# A nanobody against a Campylobacterales FmdE-like domain: notes on the interface

## The starting design and how it sits

The target was a formylmethanofuran dehydrogenase subunit E domain-containing protein from Campylobacterales, possibly one domain of a longer protein. The binder was a nanobody, a single antibody domain that reaches its target mainly through three loops, CDR1, CDR2 and CDR3. Residues are numbered sequentially along each chain.

Target sequence: MIYPEFFNNIETIKLQDKLANFLGTFQNGEVEFSYLDIVKSAGHSCPTVTGAYLMTLEGLKALYPNEIPQRGDIFVEFKEDSNEGVAGVIANVITQITGATETFGFKGIGSNFSRNGLMEFNANISSSVKFTRQDNGNSIEVNYNPNCIPGNPLQQELMQKIMQGIATAEEKISFGKLWQQRVENIFANIDKVITIK

Starting design: QVQLQESGGGLVQAGGSLRLSCAASGTDVRVPLWGWYRQAPGKERELVAGIFRNGKAFYADSVKGRFTISRDNAKNTVYLQMNSLKPEDTAVYYCAVYARDLATGGRSEEYWGQGTQVTVSS

Predicted structure:
Amino acid sequence: MIYPEFFNNIETIKLQDKLANFLGTFQNGEVEFSYLDIVKSAGHSCPTVTGAYLMTLEGLKALYPNEIPQRGDIFVEFKEDSNEGVAGVIANVITQITGATETFGFKGIGSNFSRNGLMEFNANISSSVKFTRQDNGNSIEVNYNPNCIPGNPLQQELMQKIMQGIATAEEKISFGKLWQQRVENIFANIDKVITIK
Amino acid sequence: QVQLQESGGGLVQAGGSLRLSCAASGTDVRVPLWGWYRQAPGKERELVAGIFRNGKAFYADSVKGRFTISRDNAKNTVYLQMNSLKPEDTAVYYCAVYARDLATGGRSEEYWGQGTQVTVSS
């Protein structure tokens, strides 16, 4: 599997998962997600998948200052409903990292370790996503806006040629490289695209 | 629309116990998070305890070890067991929910009860 090299330079998301520890899956429940892990699950790398990863990375840092985030103990709310815009794509990424699901996740063992009931859509929040710790009720809201990081102007022209069936092999490759270049630029400008409140 | 009914307040001696209840009316009400808040005269309303749908609970430091929040999802009811009560616990106690009325297809909304008085005498 060959992928853009910059994927290897992206800060990972480290969590402790008490269910994984309990079941002997990971020593001390320690788990680490790379951007590549998320891209494999999502099936592609795009500004939306990037944004979901960054909202989780930066959101969990703010929610757990000087602590390791607790996977499975984070309640997640979305302003949009699951079928609006790109909320479903973002939710799938957040589920992979945090374990939170709306209905389909693990139902737990006794009263512990459930993963369902940890995600709600169509919430009355001012930001795109809100993360809440279940252990103390502390929360943060996160917005992602990549519009200040534009793609290369040639991307639209090349996309049109590809969709019309007139692009050369070189033009298809060029489009993919330019597409990933914007993703790399977003990762280089986290403070411009992520707002936490 | 979701409506909340608190009960169980009253007058109690210091060291005593009370159990508050709050029921949400409405079929198909999803309540992912219940909260109990309190407001003493002249003070801001403060969080006392919260409980998520999965039963995980959290507490204000001032009540940890003395108060226990619980919920019955089948009855759409939350409880606050208050033990070792102190005069400082005197306040109007409010239940609050962040709930979605599935019958109307509505957005999740914040709902508050009318409040129940708890008075702890020395």
């Amino acid at each position: 599997m060959i992928y853009p090299e910059f994927f290897n330079n992206i800060e990972t998301i480290k969590l402790q998962d008490k269910l994984a520890n309990f079941l002997g899956t990971f020593q001390n429940g320690e788990v680490e997600f790379s951007y590549l892990d998320i891209v494999k699950s999502a099936g592609h790398s795009c500004p939306t998948v990037t944004g979901a990863y960054l909202m989780t990375l930066e959101g969990l840092k703010a929610l757990y200052p000087n602590e390791i985030p607790q996977r499975g103990d984070i309640f997640v709310e979305f302003k949009e409903d699951s079928n609006e815009g790109v909320a479903g794509v973002i939710a799938n990424v957040i589920t992979q990292i945090t374990g939170a699901t709306e209905t389909f996740g693990f139902k737990g063992i006794g009263s512990n370790f459930s993963r369902n009931g940890l995600m709600e859509f169509n919430a009355n929040i001012s930001s795109s996503v809100k993360f809440t710790r279940q252990d103390n009720g502390n929360s943060i809201e996160v917005n992602y806006n990549p519009n200040c990081i534009p793609g290369n102007p040639l991307q639209q022209e090349l996309m049109q040629k590809i969709m019309q069936g007139i692009a050369t092999a070189e033009e298809k490759i060029s489009f993919g490289k330019l597409w990933q270049q914007r993703v790399e630029n977003i990762f280089a400008n986290i403070d411009k695209v992520i707002t936490i409140k | 629309q979701v409506q909340l009914q608190e009960s169980g307040g009253g007058l109690v001696q210091a060291g005593g116990s009370l159990r508050l209840s709050c029921a949400a009316s409405g079929t198909d009400v999803r309540v992912p998070l219940w909260g109990w808040y309190r407001q003493a005269p002249g003070k801001e309303r403060e969080l006392v305890a919260g409980i998520f749908r999965n039963g995980k609970a959290f507490y204000a430091d001032s009540v940890k070890g003395r108060f226990t929040i619980s919920r019955d999802n089948a009855k759409n009811t939350v409880y606050l067991q208050m033990n070792s009560l102190k005069p400082e616990d005197t306040a109007v106690y409010y239940c609050a929910v962040y709930a979605r009325d599935l019958a109307t297809g509505g957005r999740s909304e914040e709902y508050w009860g009318q409040g129940t008085q708890v008075t702890v005498s020395s």

Everything reported here, both the structures and the effects of substitutions, was computed by modelling the interface; nothing was measured.

In the starting model, all three loops met a target surface built from strands and nearby loops. From CDR1, R30 formed salt bridges with target E102 and E120, while P32 packed against target F75 and E120. In CDR2, F52 lay on target F75, T132 and Q134, N54 hydrogen-bonded to Q134, K56 paired with the acidic D73, and F58 covered N136 and G137. CDR3 brought Y98 to target E77, A123 and N124, R100 to D81, and R107 to K79 and the N122–N124 stretch. S108 added a backbone-to-backbone hydrogen bond with target N122.

## F52 and the strand surface

The first mutant carried F52Q, in CDR2, and was predicted to be strongly deleterious. F52 had packed on target F75, T132 and Q134; with Q52 the model gave no trustworthy placement, so no new contacts could be read. A likely reason is that a polar amide is a poor replacement for a greasy aromatic ring beside F75. The starting design remained the best design so far.

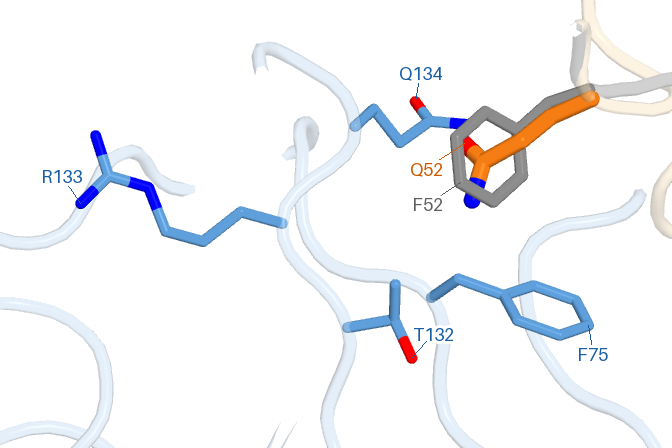
F52Q in close-up, laid onto the earlier pose, with the old side chain gray, the new one orange and target residues F75, T132, R133 and Q134 blue. Here and below, any dashes link polar atoms that lie close in one sampled model; the discussion ignores those that don't recur across predictions.

The next mutant paired F52Y with R107W in CDR3, and its predicted binding was much weaker. Y52 kept an aromatic ring but added a hydroxyl. W107 gave up the positive charge of R107, which had hydrogen-bonded to target N122 and the backbone of K79. Again the pose was unreliable, and the pair cannot be separated. Neither substitution was kept.

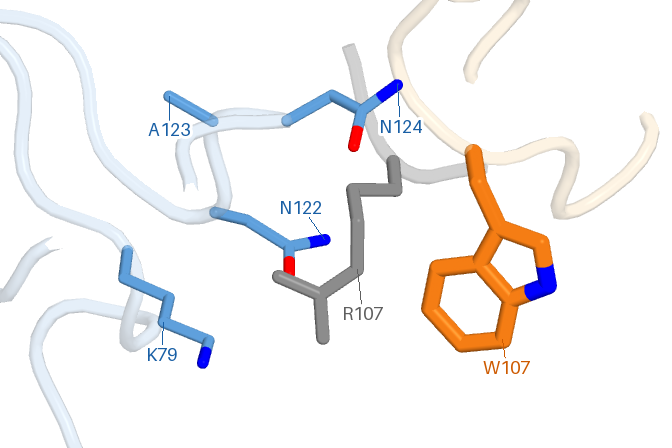
R107W in close-up, laid onto the earlier pose, with target residues K79, N122, A123 and N124.

## The CDR3 loop and its far end

A103G, in CDR3, was predicted to be neutral. Neither A103 nor G103 steadily touched the target, which fits the small effect. Y98 no longer packed on target N124 in this model, at no evident cost. The best design so far stayed unchanged.

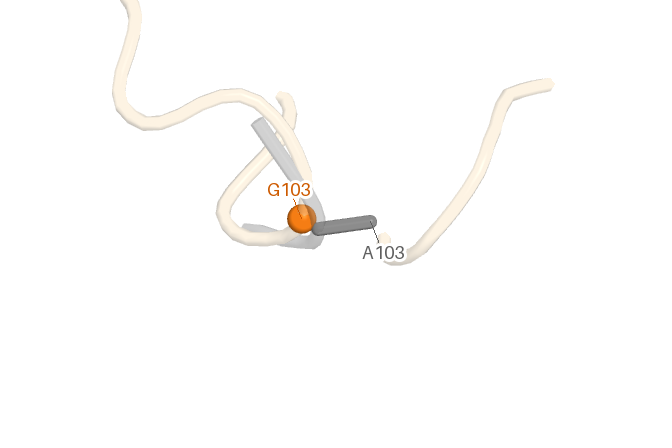
A103G in close-up, with no target residue near enough to be drawn.

E109P, near the end of CDR3, was expected to reduce affinity greatly. E109 had made only marginal contact with target N124, so a lost side-chain contact hardly accounts for the size of the drop. Proline restricts the backbone, and a disturbed loop shape is the likelier cause, though the mutant's pose was too uncertain to show it. E109 was retained.

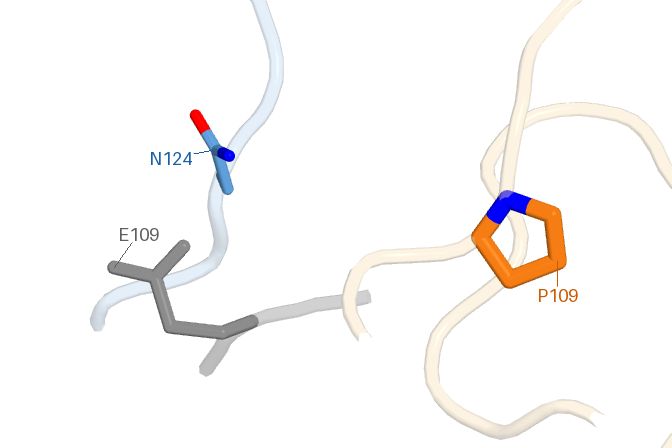
E109P in close-up, laid onto the earlier pose, with target residue N124.

## CDR1 and CDR2 across the strands

A mutant combining P32N, F52L, F58L and S108V was predicted to be strongly deleterious. Three of these positions had supplied packing: P32 on target F75 and E120, F52 on F75, T132 and Q134, and F58 on N136 and G137. S108 had contributed its backbone bond to N122. Leucine is greasy but lacks an aromatic ring, which may have mattered at 52 and 58. With four changes and no dependable pose, blame cannot be assigned, and all four were dropped.

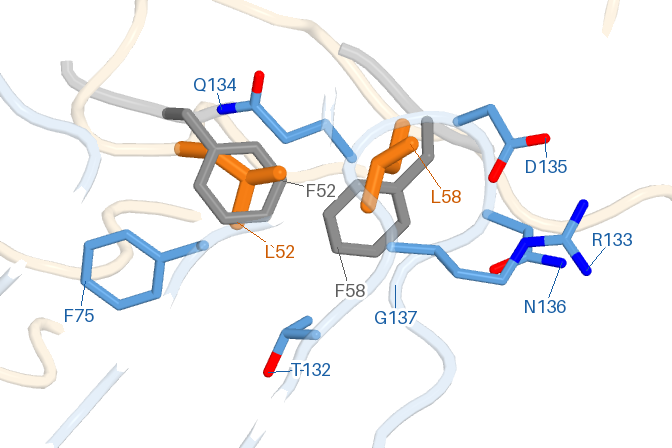
F52L and F58L in close-up, laid onto the earlier pose, with target residues F75, T132, R133, Q134, D135, N136 and G137.

P32A together with A57G gave weaker predicted binding, a plain loss rather than a severe one. P32 had rested on target F75 and E120, whereas A57, in CDR2, had only grazed Q134 and D135. Both new residues are smaller, so reduced contact surface is a plausible reason, but the placement was unclear and the two effects were not isolated. The best design so far still had P32 and A57.

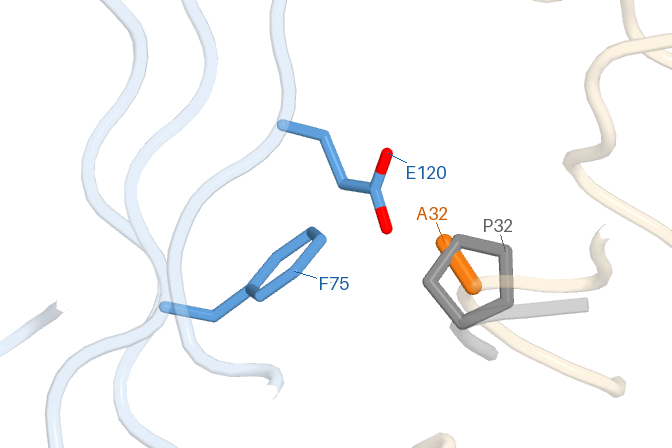
P32A in close-up, with target residues F75 and E120.

In the mutant with F52M, K56R, Y98R and R107K, affinity was expected to fall sharply. K56R and R107K preserved positive charge, and Y98R introduced it beside target E77, where Y98 had hydrogen-bonded. F52M removed the ring that had lain on F75, T132 and Q134. That last change echoes the poor result of F52Q, but the model settled on no clear pose and the mixture hides each contribution. None of the four was carried forward.

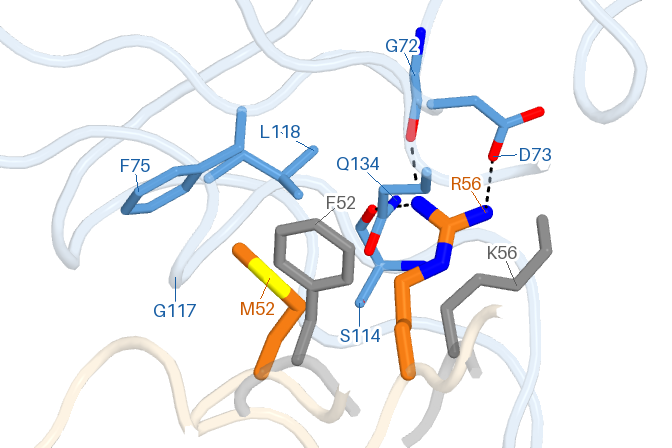
K56R and F52M in close-up, with target residues G72, D73, F75, S114, G117, L118 and Q134.

P32N with F58K was predicted to be deleterious, by a plain margin. The original P32 had packed on target F75 and E120, and F58 on N136 and G137. Both substitutions replaced nonpolar side chains with polar or charged ones, which probably suited those packing roles less well. No reliable contacts emerged for the mutant, nor could the two changes be told apart. P32 and F58 were kept.

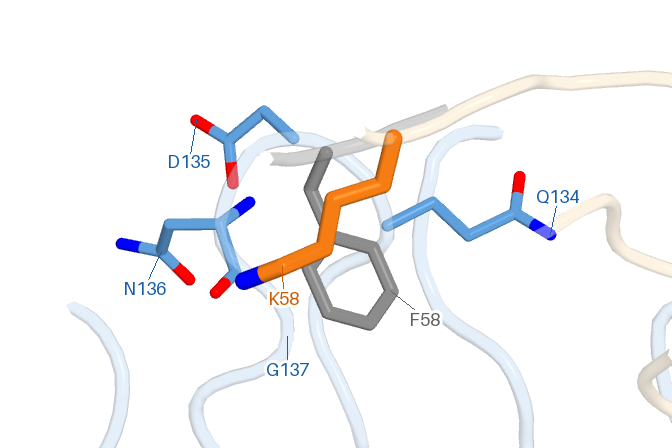
F58K in close-up, with target residues Q134, D135, N136 and G137.

F52N plus G106S was predicted to bind far more weakly. N52 is small and polar where F52 had covered target F75, T132 and Q134; G106, in CDR3, had only brushed N122. Loss of the aromatic surface is the more natural suspect, in line with F52Q alone, yet the pairing leaves room for doubt, as does the unsettled pose. The best design so far did not change.

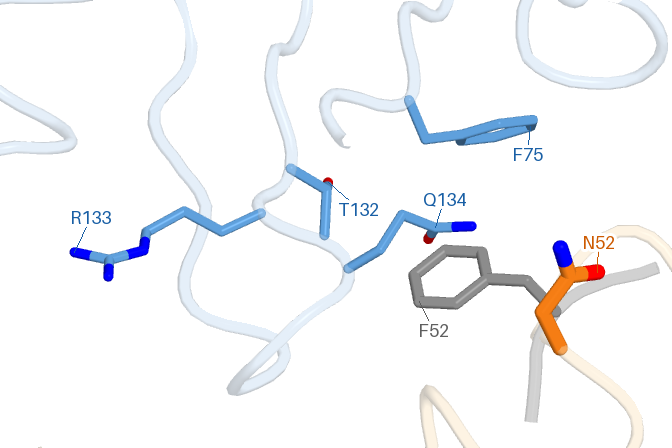
F52N in close-up, with target residues F75, T132, R133 and Q134.

## The CDR3 edge beside N122 and N124

E109S was predicted to be neutral. S109 kept the same marginal contact with target N124 that E109 had, and Y98 lost its packing on N124. The original side chain's charge therefore seemed dispensable here, which supports reading the E109P result as a backbone problem. With no gain to keep, E109 stayed.

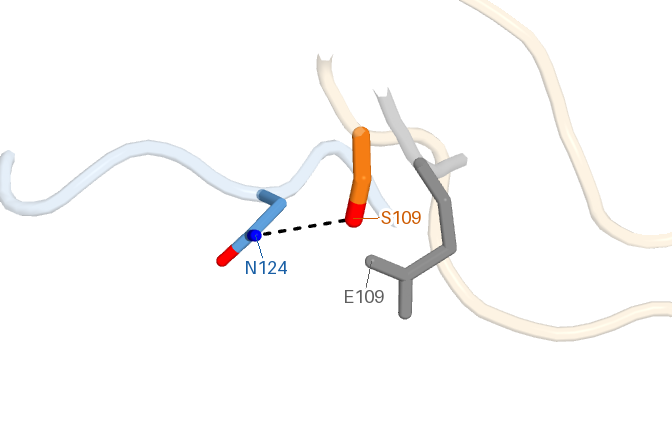
E109S in close-up, with target residue N124.

The mutant carrying P32Y, K56L, R100Y and R107T was expected to have greatly reduced affinity. Three positive charges disappeared at once, including those of K56 and R100, which had formed salt bridges with target D73 and D81. Losing them against an acidic surface offers a reasonable explanation. P32Y also changed the CDR1 packing residue, however, and no confident arrangement was available to apportion the damage. All four substitutions were set aside.

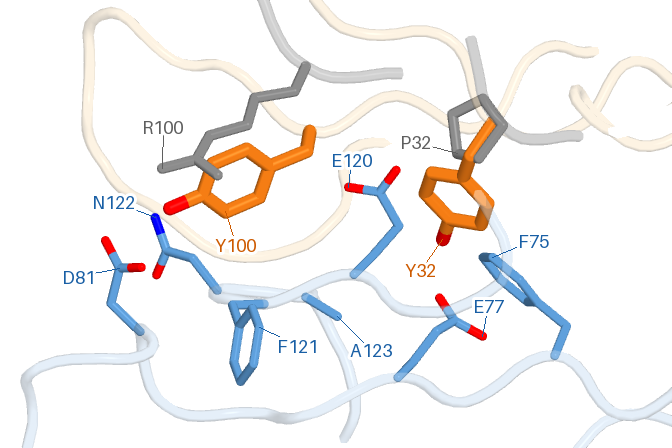
P32Y and R100Y in close-up, laid onto the earlier pose, with target residues F75, E77, D81, E120, F121, N122 and A123.

A57T with S108L was predicted to be strongly beneficial, and both substitutions entered the best design so far. T57 grazed target Q134 and D135 just as A57 had. L108 packed on target E120 and A123, and its backbone now bonded with N124 as well as N122. Nearby, R100 formed a salt bridge with E120 and hydrogen-bonded to the backbone of F121, while R30 lost its own salt bridge to E120. Leucine's larger nonpolar side chain probably helped by filling space that serine could not, although the pair was never split.

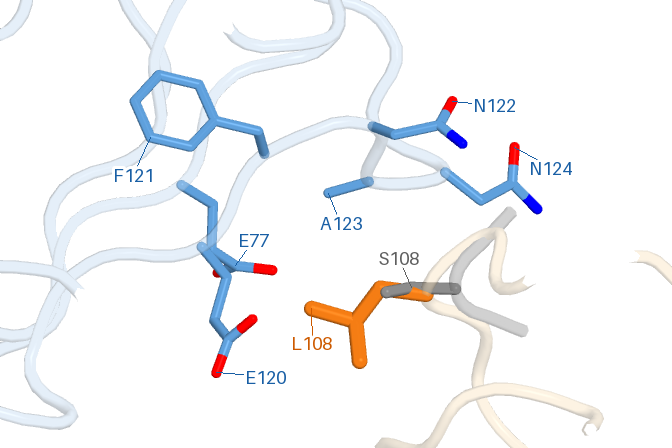
S108L in close-up, with target residues E77, E120, F121, N122, A123 and N124.

## From the CDR1 core to the CDR3 tip

W34M, in CDR1, made no appreciable difference to predicted binding in this background. Neither W34 nor M34 had a steady target contact, so a small effect was unsurprising. W34 remained in the best design so far.

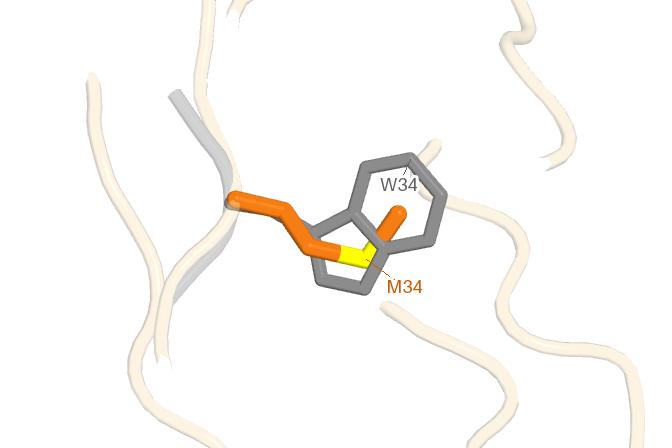
W34M in close-up, with no target residue near enough to be drawn.

The mutant with N54Q, F58Y, Y98L and G106T was predicted to be strongly deleterious. Beforehand, N54 hydrogen-bonded to target S114 and Q134, F58 packed on N136 and G137, and Y98 packed on F75 and E77 while hydrogen-bonding to E77. The binder then shifted to a different pose in which Q54, Y58 and L98 all lacked steady contacts, and T106 merely grazed Q134. L98 could not replace the polar link to E77, one possible contributor among four. The substitutions were discarded.

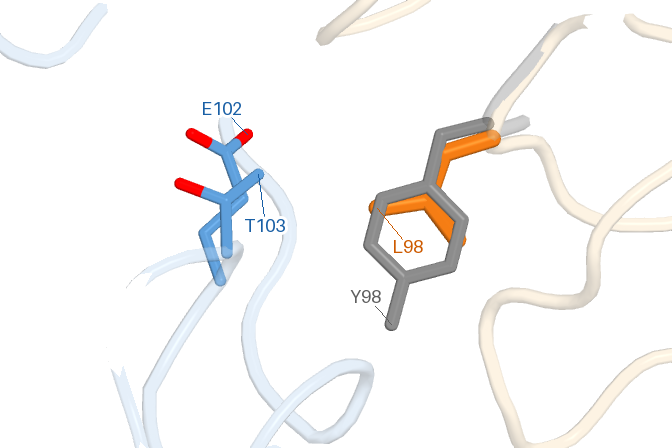
Y98L in close-up, with the old binder laid onto the new pose and target residues E102 and T103.

V31I, Y98R, D101N and L102R together were expected to enhance affinity, by a plain margin, and all four joined the best design so far. At position 98, the tyrosine's packing and hydrogen bond gave way to a salt bridge between R98 and target E77. Opposite charges make this a sensible source of the gain. Positions 31, 101 and 102 had no steady target contact before or after, but their influence was not tested separately. L108 also gained packing on E77, and E109 a hydrogen bond to N124.

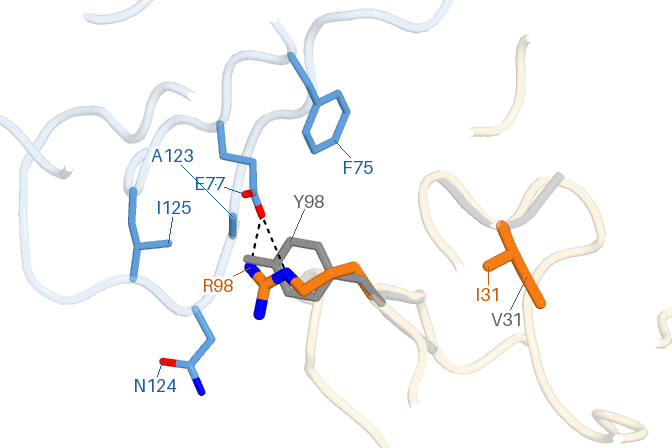
Y98R and V31I in close-up, with target residues F75, E77, A123, N124 and I125.

## K56, D73 and the residue behind CDR1

K56L was predicted to be deleterious, a plain loss from a single substitution. K56 had both a salt bridge with target D73 and packing on Q134; L56 preserved only the packing. The missing charge pair is the simplest explanation. K56 was kept.

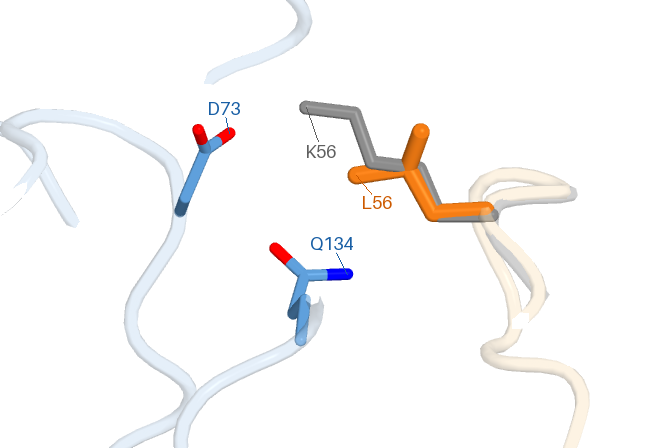
K56L in close-up, with target residues D73 and Q134.

W34M, tried again in the newer background, was predicted to be beneficial by a plain margin and was carried forward. Residue 34 still made no steady contact of its own. Around it, R98 gained packing on target E77 and a hydrogen bond to the backbone of N124, while F58 lost its packing on D135. Any benefit was therefore indirect, and the contacts do not show how it arose. The same substitution had been neutral earlier, so its effect appeared to depend on its surroundings.

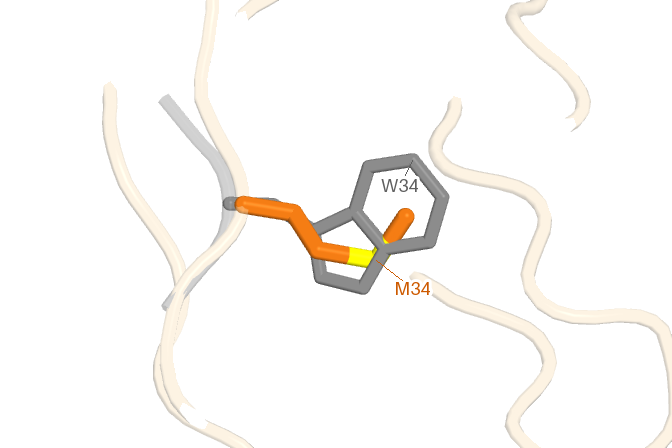
W34M in close-up, with no target residue near enough to be drawn.

This mutant was the overall best, predicted to bind far more strongly than the start. It carried V31I, W34M, A57T, Y98R, D101N, L102R and S108L.

Final design: QVQLQESGGGLVQAGGSLRLSCAASGTDVRIPLMGWYRQAPGKERELVAGIFRNGKTFYADSVKGRFTISRDNAKNTVYLQMNSLKPEDTAVYYCAVRARNRATGGRLEEYWGQGTQVTVSS

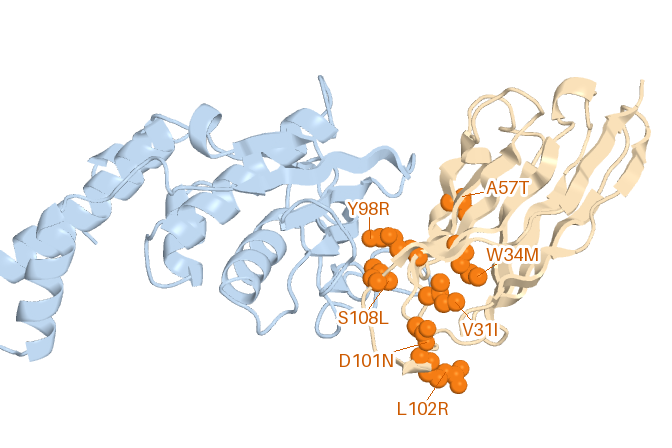
The whole final complex, with the target pale blue, the binder pale orange and the side chains that differ from the start shown as orange spheres.

## What this target wants from a binder

The predictions favor a positively charged rim around a nonpolar center. K56 has the clearest support: removing its charge, and with it the salt bridge to target D73, was enough to weaken predicted binding. Arginines at 98 and 100 suit the acidic E77 and E120 in the final model. Y98R nevertheless appeared in both a favorable and an unfavorable combination, so its value is not settled.

At 52, the predictions favor keeping phenylalanine against target F75 and Q134. Glutamine alone was strongly unfavorable, and every mutant with tyrosine, leucine, methionine or asparagine there also did much worse, though always with other changes. P32 and F58 look worth keeping for their packing, with the same caution, since their replacements were never tested alone.

Along target N122 to N124, leucine at 108 is favored for adding nonpolar packing while keeping the backbone bonds, although it arrived with A57T. Position 109 tolerated serine but not proline, so a rigid residue there is best avoided. Residues without direct contact can still matter, as W34M suggests, and they are worth retesting when the surrounding interface changes.